Target, an Adenylyl/Guanylyl and SMODS C-terminal sensor domain-containing protein from Streptomyces: MRINAQVLPKSGFRHGPLRRLRRVSVLQSLRFTITTDVPEPYDLYWKIRNRGPEAAALDQLRGEIIFDEDRSRIRKESTSWKGQHYVEVYIVKNGRVLATDHHDVVIS

Starting antibody Fv, numbered sequentially along each chain: VH: QVQLVQSGAEVKKPGSSVKVSCKASGGTLSNYAVSWVRQAPGQGLEWMGGISPRYGTTNYAQKFQGRVTITADESTSTAYMELSSLRSEDTAVYYCARSFQYSGGSPGYWDFSFRIWGQGTTVTVSS VL: QSALTQPASVSASPGQSITISCTGTSSEIGDYNYVSWYQQHPGKAPKLLIFDDDQRSSGVSHRFSGSKSGNTASLTISGLQAEDEADYYCASSVDGKTLVFGTGTKVTVL

A model of the two together, with the target as the first chain:
Amino acid sequence: MRINAQVLPKSGFRHGPLRRLRRVSVLQSLRFTITTDVPEPYDLYWKIRNRGPEAAALDQLRGEIIFDEDRSRIRKESTSWKGQHYVEVYIVKNGRVLATDHHDVVIS
Amino acid sequence: QVQLVQSGAEVKKPGSSVKVSCKASGGTLSNYAVSWVRQAPGQGLEWMGGISPRYGTTNYAQKFQGRVTITADESTSTAYMELSSLRSEDTAVYYCARSFQYSGGSPGYWDFSFRIWGQGTTVTVSS
Amino acid sequence: QSALTQPASVSASPGQSITISCTGTSSEIGDYNYVSWYQQHPGKAPKLLIFDDDQRSSGVSHRFSGSKSGNTASLTISGLQAEDEADYYCASSVDGKTLVFGTGTKVTVL
């Protein structure tokens, strides 16, 4: 299982796979998708963790689990706070976690 | 399956107000933005405004600024749209729709991909 | 302008391909604007087909594709089928905080 992170186009900024770009600026958009061999149906959960002093100072340290209610298998986010953040994903079937992945999100 | 369930049809007189509800069934509003879109008979879709319930942030289309008020109650997973000073031109079907709320996002910078729509609420304004 | 410009109607025979244009100003359809497309059958709520200019929504046929070039977004329906007869709307953010829909296009399958 793998998280794919895409930095969406913005005039004057690079875009494409975050793994290639390594970093993303503030005020850009990210699209997260997954690649998995786990067959449907399954439940998908996202965890988005904001870290670093800017997020802490603004009381934006987040780590809550977000259910993919729409079953879209997509999560979109904006980049708001500089720091070393991350996204995690969990595939759950019959009450068991079958697959997980982690993707760093460096906002500078 | 998540559904957005709207309140029933309304018949109103000019000059009055209408308040339409939109309840998330089988899901929540906590991680979503909720927008209101209307469609007059035989006409196209028109975005009125929306709310980010987690942050309390609202945005309104300039055309409706001053007449529309959008609110939400996270505890009941319900959003509301109130349109005041009604005119015959406000006769339309009113939809709620939701899109992603950015969990770490800048206020007012929204996802506008509406993946789930309510069934629509017909509001008729006549004398 | 308060609405993105679409052709009022497009018609074609089953099996043909059609393209629906959606044109705005540079502030309505440009690098900061992500275009979505909706299908609406009579009496029904709209259904999301395309988001982020060219991404198909879950469960949408590969016959639907989206693109954006300059200030024009396009929806292409290949292999036209009877059930594709509907109204189609584009939508885009005009300032990162508000949304505008296109004027709508009625697709007729001949």

All structures and binding outcomes here are computed predictions, not experimental measurements.

## Mutant 1

Heavy R54->Y + F100->W + S106->H + D111->Y is predicted to weaken binding sharply relative to the starting design, the current lead. The substitutions remove the salt bridges from heavy R54 to target E64 and heavy D111 to target K76, and enlarge heavy F100, which rests on target I74, R75 and K76. No reliable complex emerges, so the cause is unresolved.

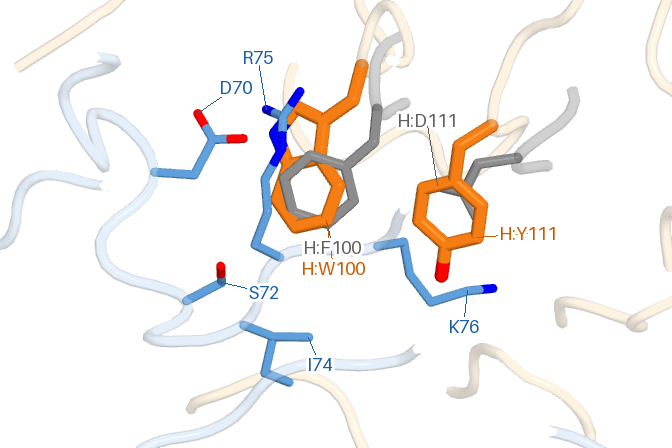
Heavy F100->W + D111->Y near target I74, R75 and K76, with old side chains gray, new ones orange and target residues blue. Throughout, dashed lines are the polar contacts of just the one model drawn; a bond that most other predictions lack is treated as absent in the text.

## Mutant 2

Heavy Y102->F + S113->N is expected to be a much weaker binder. In CDR-H3, heavy Y102 lies along target strand residues K76, E77 and S78, while heavy S113 only grazes K76. The old contacts do not explain why such modest changes leave docking uncertain.

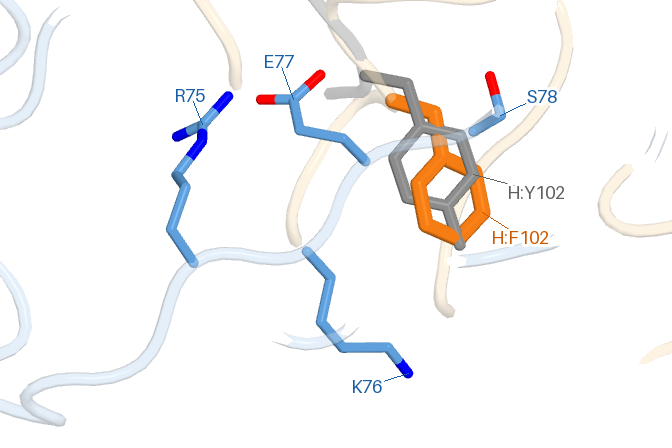
Heavy Y102->F beside target K76, E77 and S78.

## Mutant 3

With heavy F100->D + S106->N, predicted binding is greatly reduced. Aspartate probably cannot replace the ring's packing against target I74, despite the positive charges nearby. Heavy S106 bonds to target S80 through its backbone, so its side chain's role is unclear.

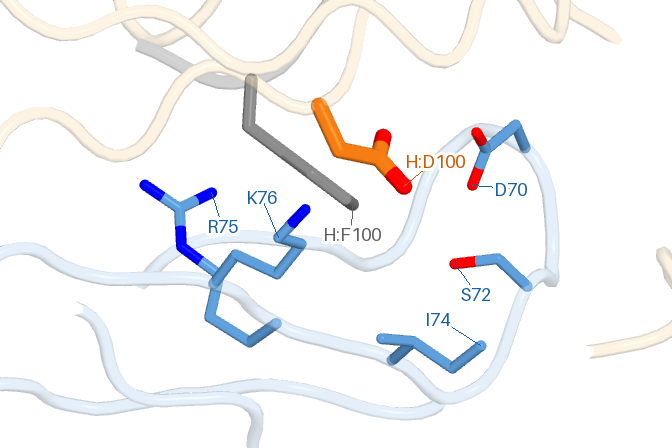
Heavy F100->D near target I74, R75 and K76.

## Mutant 4

Heavy F100->T + light D52->Q is expected to reduce affinity substantially. In CDR-L2, light D52 forms salt bridges with target R31 and K76, which neutral glutamine cannot keep. Threonine also offers less packing surface than phenylalanine, and either loss could matter.

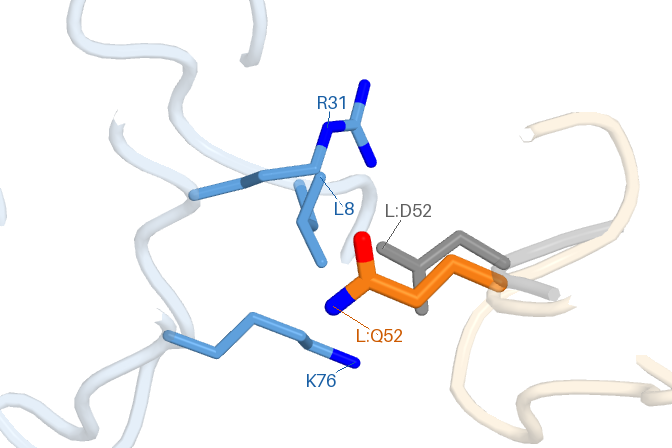
Light D52->Q, overlaid on the earlier pose, with target R31 and K76.

## Mutant 5

Heavy Y102->S + light D52->Y is predicted to weaken binding greatly, with no dependable docking. The pair removes both a ring and a negative charge from around target K76, plausibly stripping that lysine of packing and charge pairing together.

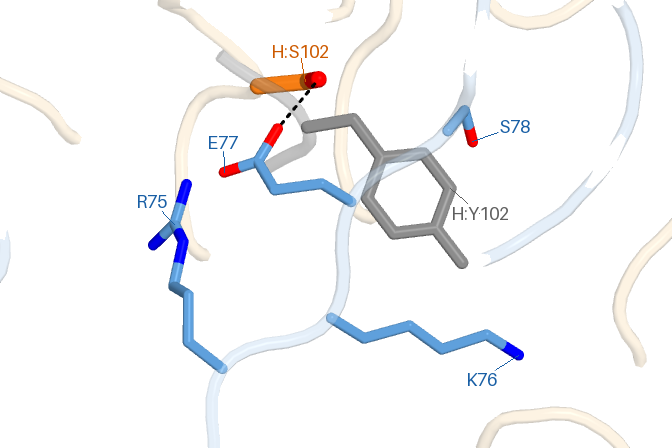
Heavy Y102->S beside target K76, E77 and S78.

## Mutant 6

Heavy S103->T + G105->K leaves predicted binding essentially unchanged. Threonine retains the hydroxyl and the hydrogen bonding to target E77, though a backbone bond to target R62 disappears. Heavy K105 reaches target W81, where glycine only skimmed S78 and S80. The tip of CDR-H3 appears to have room, but the current lead stays.

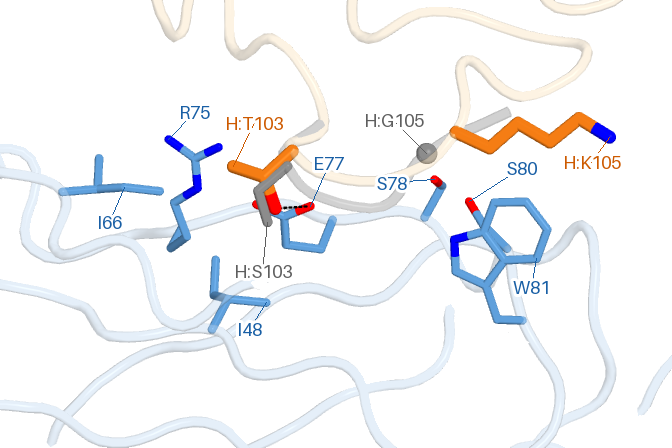
Heavy S103->T + G105->K near target E77, S80 and W81.

## Mutant 7

Heavy G27->Y + Y102->Q is expected to hurt binding badly. Tyrosine adds bulk to CDR-H1 where glycine just brushes target E69, and glutamine removes the flat ring along the target strand. Without a trustworthy complex, these effects cannot be separated.

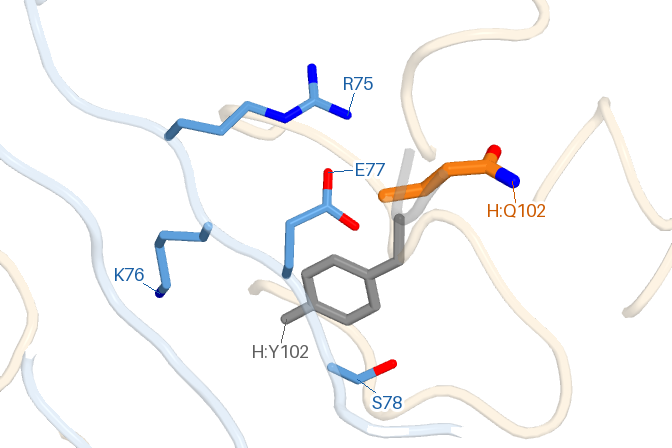
Heavy Y102->Q beside target K76, E77 and S78.

## Mutant 8

For heavy Y32->L + D111->K, predicted binding is steeply reduced. Heavy D111 pairs with target K76, so lysine would turn attraction into repulsion. That is a likely cause, although the ring of heavy Y32 against target E69 also goes.

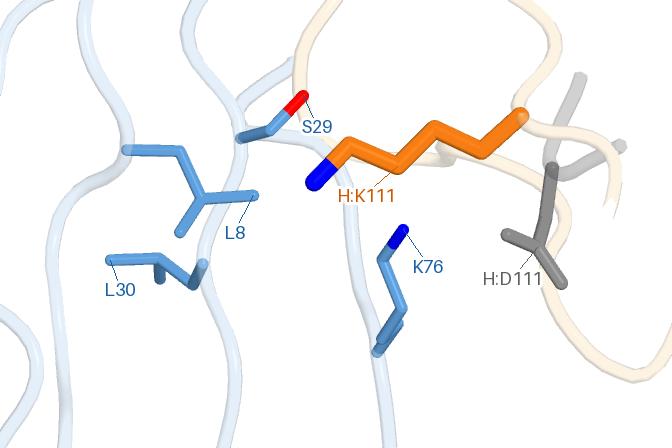
Heavy D111->K, overlaid on the earlier pose, near target K76.

## Mutant 9

Heavy S103->T + light D31->N + light Y32->N + light D52->K is expected to be a far weaker binder. The threonine is tolerated in mutant 6, which points toward the light chain. Light K52 would face the positive target R31 and K76, while the asparagines alter CDR-L1 packing on target K10 and S11.

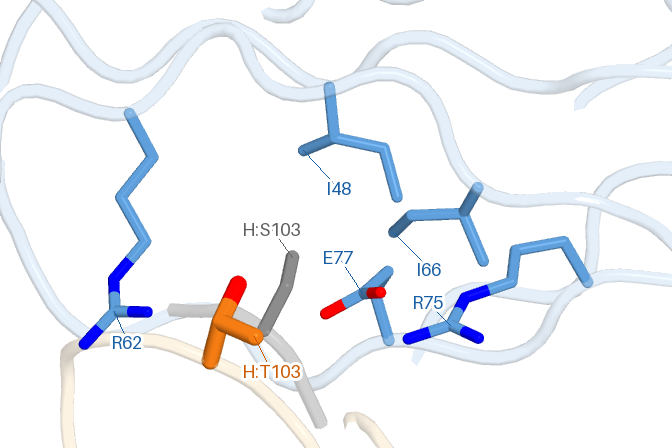
Heavy S103->T, overlaid on the earlier pose, near target R62 and E77.

## Mutant 10

Heavy N31->Y + light F51->Y is predicted to weaken binding markedly. Heavy N31 touches target I66, and the framework residue light F51 touches target I74. A hydroxyl may be unwelcome at the latter nonpolar contact, but there is no credible docked structure to check.

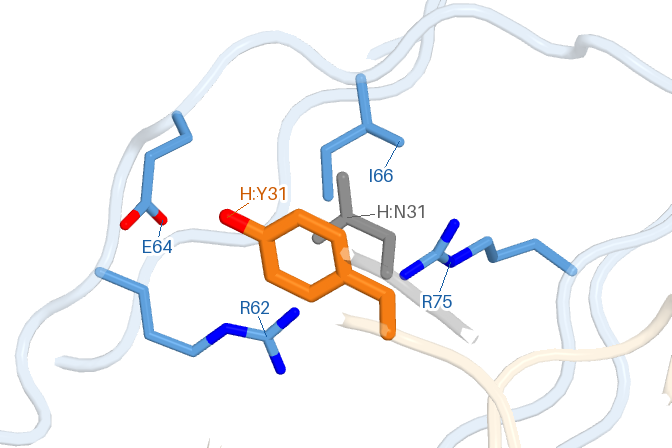
Heavy N31->Y near target E64 and I66.

## Mutant 11

Heavy R54->K + Y102->F is expected to reduce affinity. Lysine preserves the CDR-H2 charge that pairs with target E64 and sits near the like-charged R62, yet docking is again uncertain. Y102->F also appears in mutant 2, suggesting that the hydroxyl matters, though it is never removed alone.

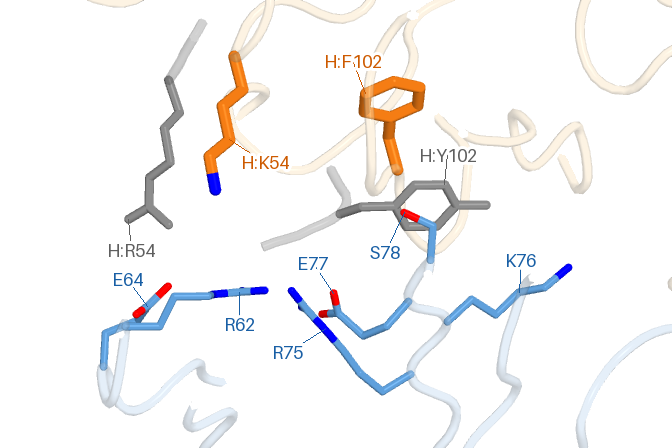
Heavy R54->K + Y102->F with target R62, E64, K76 and E77.

## Mutant 12

With heavy S113->T + light Y34->D, predicted binding is about the same. Light Y34 gives up packing on target L8 and a hydrogen bond to the P9 backbone, while the aspartate gains a salt bridge to target K76, perhaps an even trade. Heavy T113 remains peripheral, and the starting design is still the current lead.

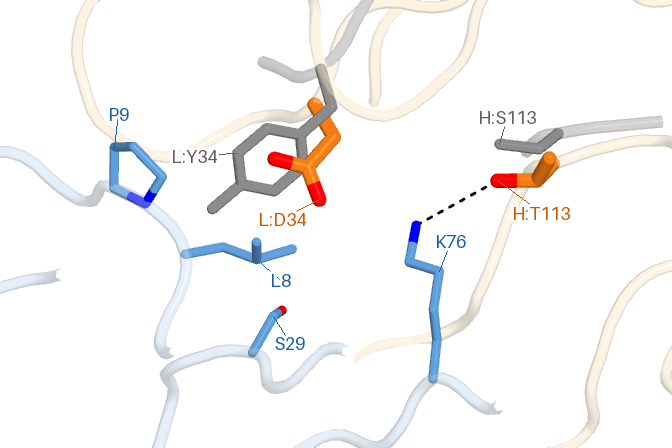
Light Y34->D + heavy S113->T near target L8, P9 and K76.

## Mutant 13

Heavy N31->Y + G105->F is predicted to strengthen binding and becomes the current lead. Where glycine offered almost no contact, heavy F105 settles into a largely hydrophobic patch including target L30, I48, V87, V105 and I107. Heavy Y31 keeps the contact with target I66 and adds a hydrogen bond to E64. Burying the phenyl ring probably helps, though neither substitution is tested alone. The tyrosine is evidently acceptable here, despite mutant 10.

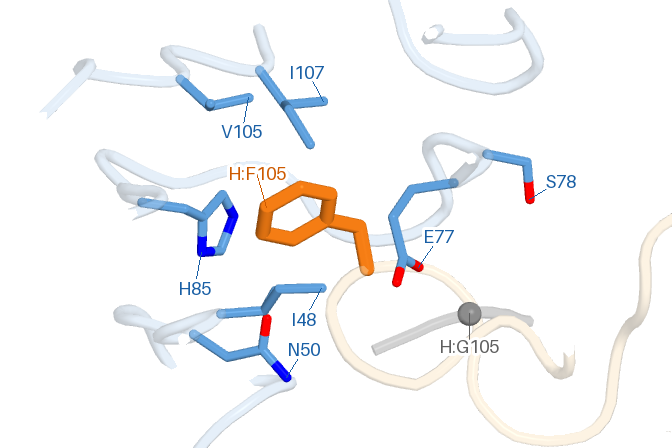
Heavy G105->F, with the old binder overlaid on the new pose, near target I48, V105 and I107.

## Mutant 14

Heavy G27->K + Y55->K + S103->M + G104->A is expected to enhance affinity, and all are carried forward. Heavy M103 exchanges serine's polar contacts for packing on target F32, W46, I48 and V87, a surface suited to a flexible nonpolar chain, and its backbone bonds to that of target K76. Heavy K55 forms a salt bridge with target E77, where tyrosine had no lasting contact. Heavy K27 bonds to target E69 through its backbone, and heavy A104 keeps glycine's backbone bonds. Together these apparently outweigh the lost bridge from heavy R98 to target E69.

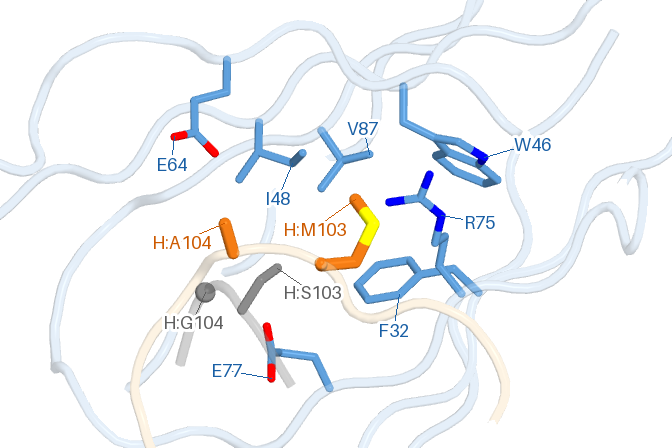
Heavy S103->M + G104->A, with the old binder overlaid on the new pose, near target F32, W46, I48 and V87.

## Mutant 15

With heavy Y32->H + light Y32->E, predicted binding is improved, making this the current lead. Light E32 lies against target K10 as the tyrosine did, and may complement its charge, although no salt bridge appears. Heavy H32 only brushes target D70, and heavy A104 loses its backbone bonds to target N50 and E77. The contacts do not clearly explain the gain.

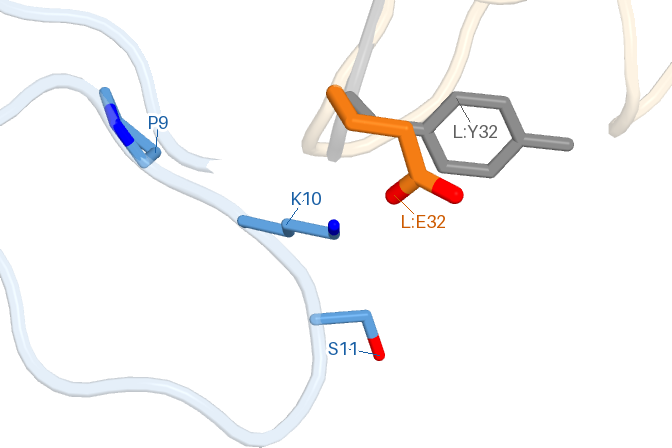
Light Y32->E beside target P9, K10 and S11.

## Mutant 16

Heavy Y109->M + light E32->L is expected to be a weaker binder than the current lead. Methionine preserves the contacts with target L27 and S78 and adds Q28, while leucine still touches target K10. Since contacts persist, losing the negative charge or the rigid ring may be responsible.

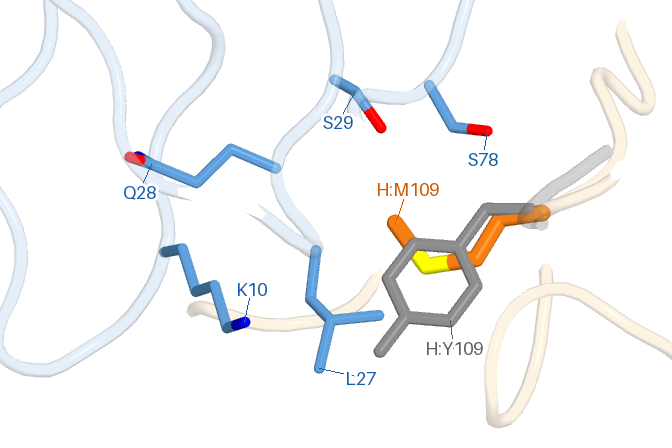
Heavy Y109->M near target L27, Q28 and S78.

## Mutant 17

Heavy K55->T + light D52->W is predicted to weaken binding severely. Threonine loses the salt bridge to target E77 and the hydrogen bond to S78. Tryptophan packs on target I74, R75 and K76 but forfeits the bridges to R31 and K76. The antibody shifts and CDR-H1 loses bonds to target E69, suggesting that added packing cannot replace these charge pairs.

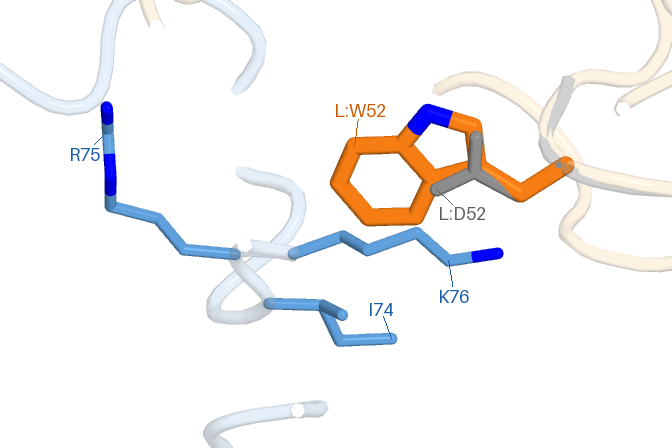
Light D52->W, with the old binder overlaid on the new pose, beside target I74, R75 and K76.

## Final design and target preferences

The best design is mutant 15, which includes the substitutions of mutants 13 and 14 and is expected to be a far stronger binder than the start: VH: QVQLVQSGAEVKKPGSSVKVSCKASGKTLSYHAVSWVRQAPGQGLEWMGGISPRKGTTNYAQKFQGRVTITADESTSTAYMELSSLRSEDTAVYYCARSFQYMAFSPGYWDFSFRIWGQGTTVTVSS VL: QSALTQPASVSASPGQSITISCTGTSSEIGDENYVSWYQQHPGKAPKLLIFDDDQRSSGVSHRFSGSKSGNTASLTISGLQAEDEADYYCASSVDGKTLVFGTGTKVTVL

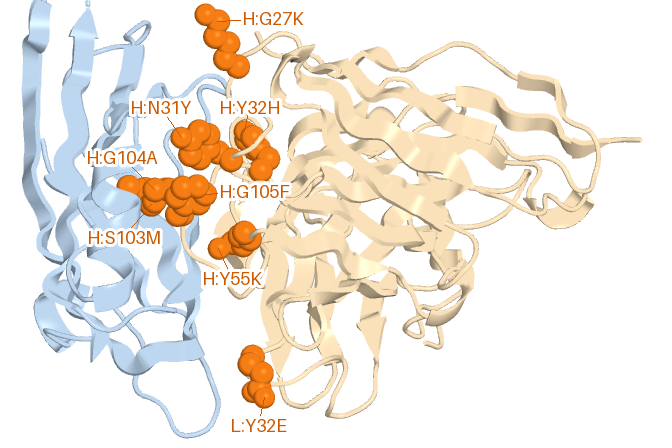
The whole final complex, with the target pale blue, the binder pale orange and side chains that differ from the start as orange spheres.

The predictions favor a CDR-H3 that runs along the target strand from R75 to S78 and presents large nonpolar side chains at its tip. In the confidently modelled final complex, heavy M103 occupies the patch formed by target F32, W46, I48 and V87, while heavy F105 now rests on target W81. Heavy F100, Y102 and Y109 and light F51 supply aromatic packing.

Around this core, the predictions favor complementary charge: acids at light 52 and heavy 111 for target R31 and K76, lysine at heavy 55 for target E77, and arginine at heavy 98 for target D70. More tentatively, they favor an acid at light 32 beside target K10. Heavy K27 and T28 hold target E69 through hydrogen bonds.

The changes to avoid are neutralizing or reversing the acids around target K76 and replacing heavy F100 or Y102, even with similar rings. Every mutant that does so is predicted to bind more weakly, although each carries other substitutions too.